Editing a nanobody against a bleomycin resistance protein

The target is a bleomycin resistance protein from Sulfitobacter: MTANLPSRDFQRTCDFYALLGFNVIYRDTSWLILARGTLELEFFHHPDLKPEDSWFSACIRVDDLDGLRAKWAALNLPDDPMGRPRSLTMIDDGGPIRFFALIDRDGSLLRCMGNEGT

The starting nanobody, numbered sequentially rather than by an antibody scheme: QVQLQESGGGLVQAGGSLRLSCAASGRTYSIDAIGWFRQAPGKEREFVAAIGMLRDITKYVDSVKGRFTISRDNSKNTVYLEMNSLKPEDTAVYYCGAALEFSDDPSPAHEYDYWGQGTQVTVSS

Predicted structure:
């Protein structure tokens, strides 16, 4: 499933997600599609969005959850005041079910989870 | 698969208070938000309030702002709705719903993937 997320400014969205390893695969004035391997995110233009009021979210499924978290945690990402817990915190309930969240610059929640059985 | 169980409903006089609980179990890590809805006889299920489980964000319908407070206790996987200054028009069956993700706004009931059984709140005049 491809997420459809808001962006106040496509260039700022591109810059943020480039740090995370995403590349532009499509862009016009109304739509932006970014990809990182098999992960695709779609964005629509929402210049009036207030990030602190955003309820948009997406789930990302990855084969190597720990590797992805470690890669992103090694970056000097902009501060995230909205995440509870803070972005890139691994949430582990003592079993095989683990995930972390990342809040982007427009307030959208990315919930990153391992593929089924990981 | 998520299970939700509401509790705390009952009969209360106008001006009184109740605290509803929504306990979540199962794959709770997948829940983006929990919302409260209510349904009066002959009416559609109406949004009341929602709280993000992974973000510091809440939303209320205008008619309950200042009277109701939604909160969460992550250690118990439980969301609360504290209802103060209750009015007869607040009488309804209250449902909690769990949303795995949103495409826009937490108000539409169709954004919620799992529902509890409901708890009756009756406010007498």
């Amino acid at each position: 499933m491809t997420a459809n997320l808001p962006s106040r400014d496509f260039q700022r969205t591109c810059d943020f997600y480039a740090l995370l390893g995403f590349n532009v695969i499509y862009r016009d004035t109304s739509w932006l599609i970014l990809a990182r391997g098999t992960l695709e995110l779609e964005f629509f233009h929402h210049p009036d969005l207030k990030p602190e009021d955003s309820w948009f979210s997406a789930c990302i499924r990855v084969d190597d959850l720990d590797g992805l978290r470690a890669k992103w945690a090694a970056l000097n990402l902009p501060d995230d005041p909205m995440g509870r817990p803070r972005s890139l915190t691994m949430i582990d309930d003592g079993g095989p079910i683990r995930f972390f969240a990342l809040i982007d610059r427009d307030g959208s929640l990315l919930r990153c989870m391992g593929n089924e059985g990981t | 698969q998520v299970q939700l169980q509401e509790s705390g409903g009952g009969l209360v006089q106008a001006g009184g208070s109740l605290r509803l609980s929504c306990a979540a179990s199962g794959r709770t890590y997948s829940i983006d938000a929990i919302g409260w809805f209510r349904q009066a006889p002959g009416k559609e299920r109406e949004f009341v309030a929602a709280i993000g489980m992974l973000r510091d964000i809440t939303k209320y319908v205008d008619s309950v702002k200042g009277r109701f407070t939604i909160s969460r206790d992550n250690s118990k996987n439980t969301v609360y709705l504290e209802m103060n200054s209750l009015k007869p028009e607040d009488t309804a069956v209250y449902y909690c719903g769990a949303a795995l993700e949103f495409s826009d706004d937490p108000s539409p009931a169709h954004e919620y993937d799992y529902w509890g059984q409901g708890t009756q709140v009756t406010v007498s005049s």

All structures and binding outcomes here are computed predictions, not measurements.

1. F102M leaves predicted affinity about the same. In CDR3, methionine lies against target W55 as phenylalanine did and keeps the backbone hydrogen bond to target S57, so the ring seems dispensable. The starting design remains the reference, the best so far, on which each new design is built.

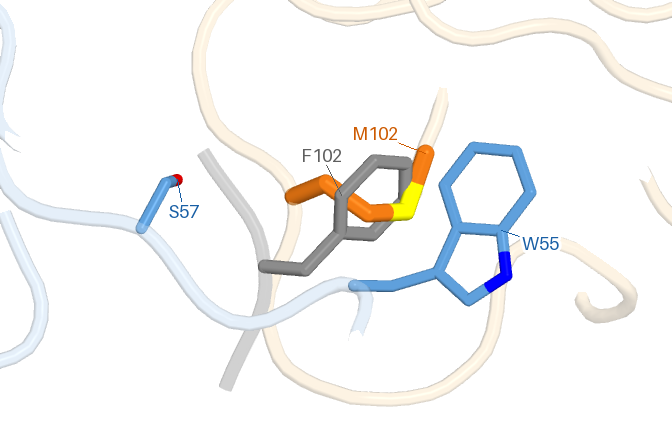
F102M beside target W55 and S57, with the old side chain gray, the new one orange and target residues blue. Dashes in these pictures mark polar contacts in a single prediction; only those that persist from model to model count as bonds in the text.

2. M53D+R55S+I57H is predicted to bind far more weakly and is dropped. These CDR2 edits leave no reliable pose. In the reference, M53 only grazes target R84, I57 rests on target D53, S54 and W55, and R55 hydrogen-bonds to the target backbone at S54, W55, F56 and G107. Serine is probably too short to replace arginine, but no edit is isolated.

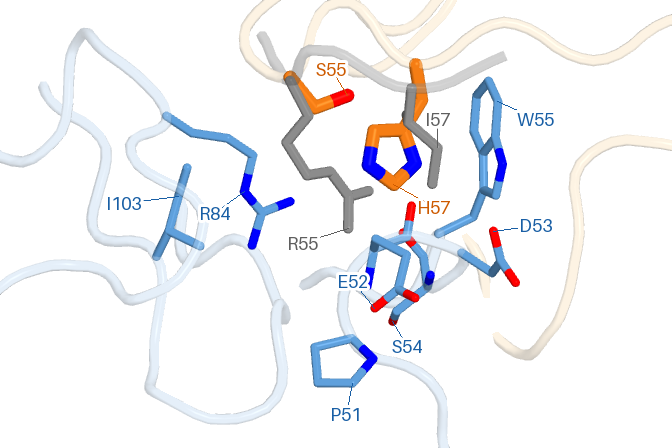
I57H and R55S near target D53, S54, W55 and I103.

3. With K59R, predicted affinity is essentially level. Either long, basic side chain leans on target W55. Binder L54 picks up a contact with target R111 without evident benefit, and the reference keeps K59.

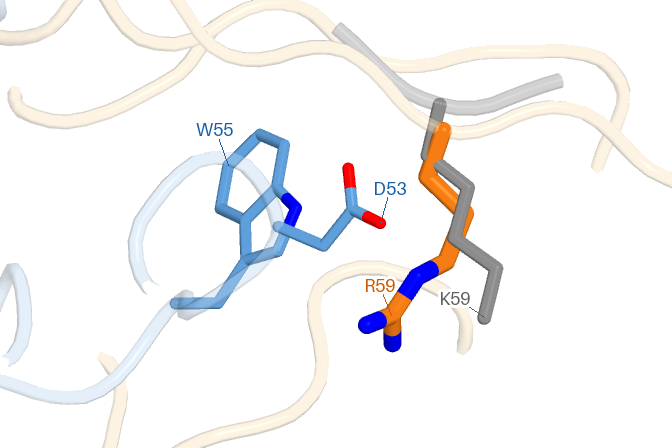
K59R with target D53 and W55.

4. I57W+E101M+F102L comes out far behind in the prediction and is discarded. The complex cannot be modelled with confidence. Tryptophan may be too bulky for the place I57 holds against target D53, S54 and W55, though the CDR3 edits could also contribute.

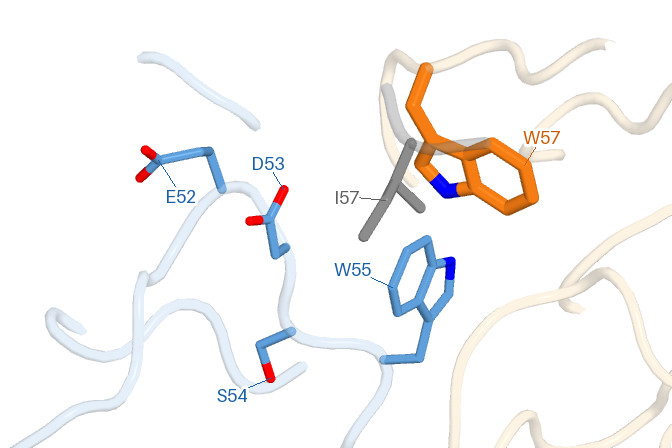
I57W near target E52, D53, S54 and W55.

5. R55M is predicted to weaken binding greatly, so arginine stays. This edit alone leaves the pose uncertain. Methionine might mimic the arginine's contacts with target W55, I103 and L109, but its side chain cannot donate hydrogen bonds to backbone carbonyls. The position probably needs a polar, positive tip as well as length.

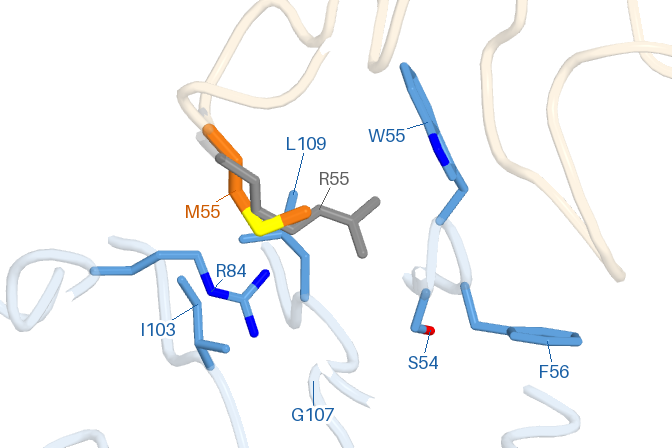
R55M among target S54, W55, F56, I103 and G107.

6. D56N makes little difference to predicted affinity and is not kept. This CDR2 residue loses its salt bridge to target R84 but still touches it, retains its backbone bond with target M82 and adds a hydrogen bond to the backbone of target P81. With other contacts shifting both ways, the salt bridge appears replaceable.

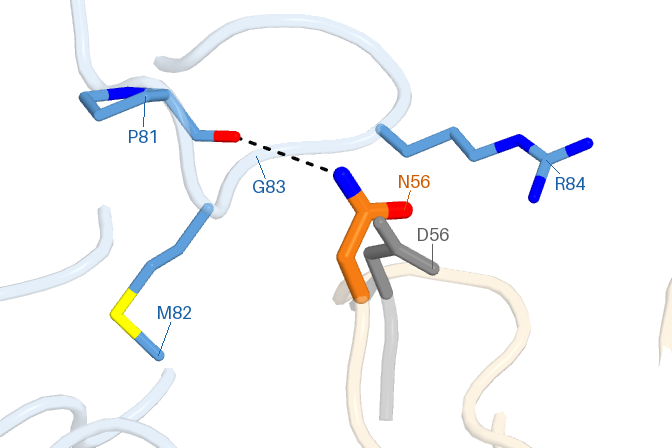
D56N beside target P81, M82 and R84.

7. G52I+T58M+P106L is predicted to destabilize the complex severely and is set aside. No dependable pose emerges. All three original residues border target W55, with P106 resting on it and G52 and T58 only brushing it. Larger side chains may crowd the tryptophan, but the responsible edit is unknown.

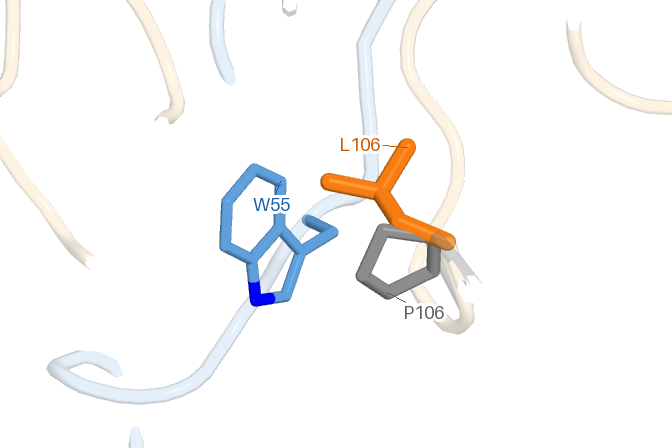
P106L near target W55, with the variant laid onto the earlier design's pose.

8. For I57Y, predicted affinity is much lower, and the reference stands. Again the binder has no trustworthy placement. Here position 57 is changed alone, suggesting that a compact aliphatic side chain fits against target D53, S54 and W55 where a ring does not.

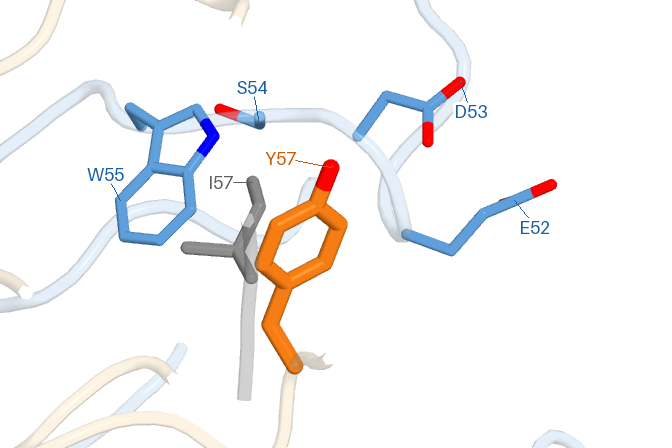
I57Y next to target E52, D53, S54 and W55.

9. I57F+L100T+E101P is predicted to bind much more weakly and is abandoned. The unresolved pose fits the pattern of rings at position 57. However, proline could also distort CDR3 next to L100, whose backbone hydrogen-bonds to target R111 in the reference.

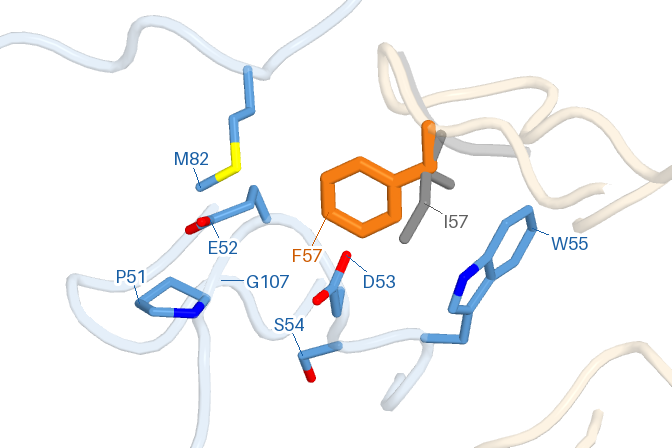
I57F near target D53, S54, W55 and M82.

10. D32E is predicted to strengthen binding and becomes the reference. In CDR1, glutamate keeps the aspartate's hydrogen bond to target S57, while its extra methylene lets it touch target L109 and form a salt bridge with target R111. That reach probably explains the gain. Binder E101 also pairs with R111, and binder S103 gains a backbone bond with S57, although binder Y29 and S30 lose some contacts.

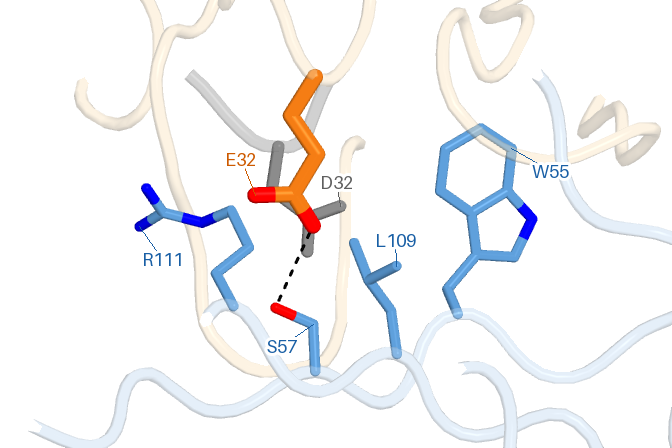
D32E with target W55, S57, L109 and R111.

11. E32K+G52S+L100Q falls far behind in the prediction and is not carried forward. K32 still bonds to target S57 but loses target L109 and the salt bridge to R111, which it may now repel. S52 presses on target W55, while binder R55 loses its hold on target W55 and F56. Q100 makes no lasting contact. Charge reversal and crowding are both plausible causes.

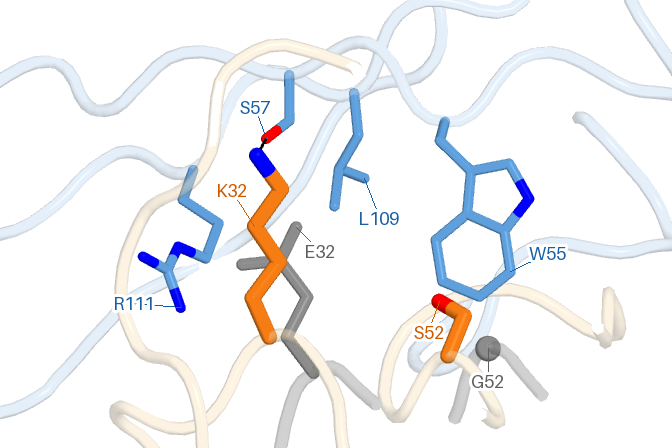
E32K and G52S with target W55, S57, L109 and R111.

12. T28I leaves predicted binding about where it was and is not adopted. Neither side chain at this CDR1 position steadily touches the target, so the added hydrophobic surface has no apparent partner. Neighboring binder R27 gains a contact with target D93, to little effect.

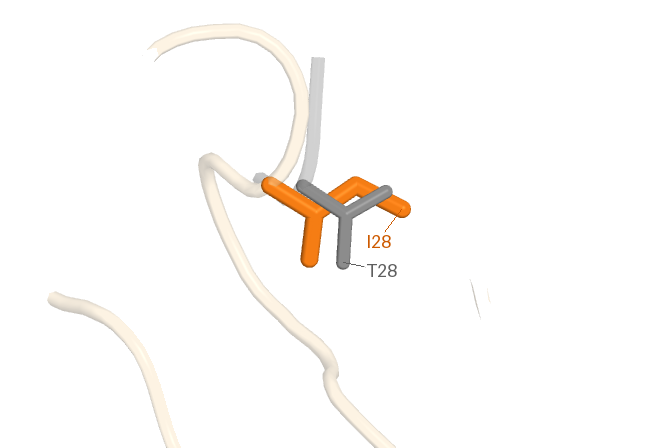
T28I, with no target residue close enough to be drawn.

13. S103G is predicted to weaken binding, so serine stays. The backbone bond between this CDR3 residue and target S57 disappears, as does the salt bridge from binder E101 to target R111. Binder I57 gains contacts, but these do not compensate. Glycine's flexibility may loosen the loop.

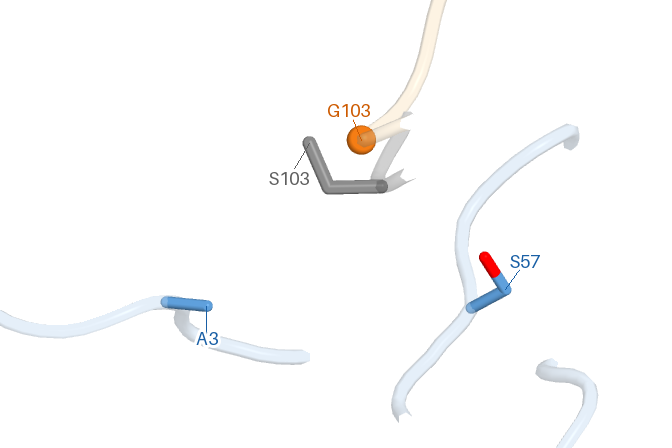
S103G with target A3 and S57.

14. L54Y+R55K+F102M comes out ahead in the prediction and becomes the reference. Y54 keeps leucine's backbone bond with target R84 and its contacts with target F99, L109 and R111, and also reaches target I91. K55 bonds to the target backbone at P51, S54 and G107, preserving the positive tip that serine and methionine lacked. M102 adds a backbone bond with target S57, while binder E101 loses its salt bridge. F102M was neutral earlier, which hints at the CDR2 edits, but neither was tried alone.

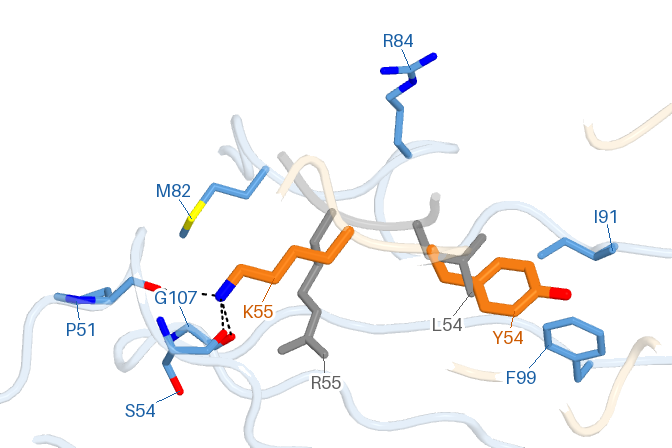
R55K and L54Y among target P51, S54, R84, I91, F99 and G107.

15. With S30P, predicted affinity is higher, and the edit is kept. Proline retains the serine's backbone hydrogen bond to target R111 and lays its ring against target I97, F99 and M113. Covering this hydrophobic patch, and perhaps stiffening CDR1, probably outweighs the few contacts lost elsewhere.

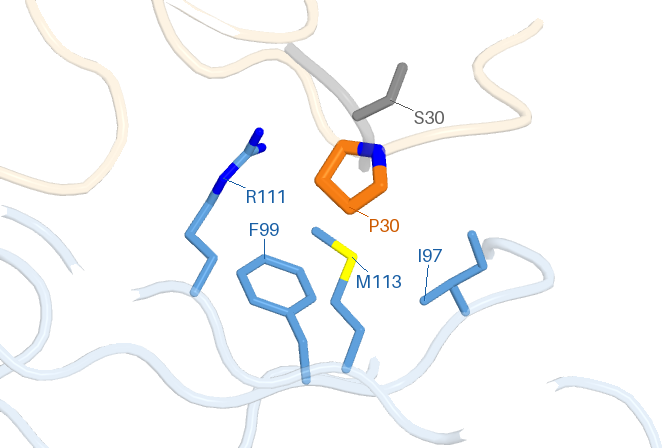
S30P beside target I97, F99, R111 and M113.

The best design carries S30P+D32E+L54Y+R55K+F102M and is predicted to bind far more tightly than the start, with a confidently modelled interface: QVQLQESGGGLVQAGGSLRLSCAASGRTYPIEAIGWFRQAPGKEREFVAAIGMYKDITKYVDSVKGRFTISRDNSKNTVYLEMNSLKPEDTAVYYCGAALEMSDDPSPAHEYDYWGQGTQVTVSS

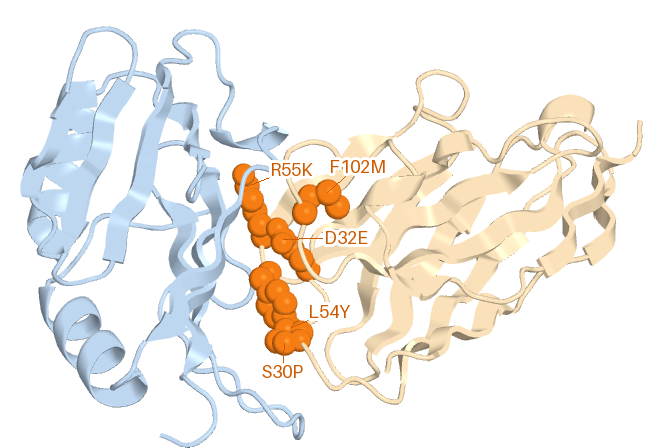
The final complex, with the target pale blue, the binder pale orange and side chains that differ from the start shown as orange spheres.

Against this target, the predictions favor covering the hydrophobic surface formed by its I91, I97, F99, L109 and M113, here with binder Y29, P30 and Y54. They favor an acid at binder position 32 long enough to bridge target S57 and R111, and a long, positive hydrogen-bond donor at binder position 55 facing the target backbone around S54 and G107. Target W55 is surrounded by binder A50, I57, K59, M102 and P106, with methionine or phenylalanine suiting position 102 and lysine or arginine suiting 59. Backbone bonds to target S57, M82, R84 and R111 complete the interface.

The predictions argue against rings at binder position 57, loss of the positive tip at 55 and glycine at 103. A positive charge at 32 and larger residues at 52 are also suspect, though these appeared only in combined edits.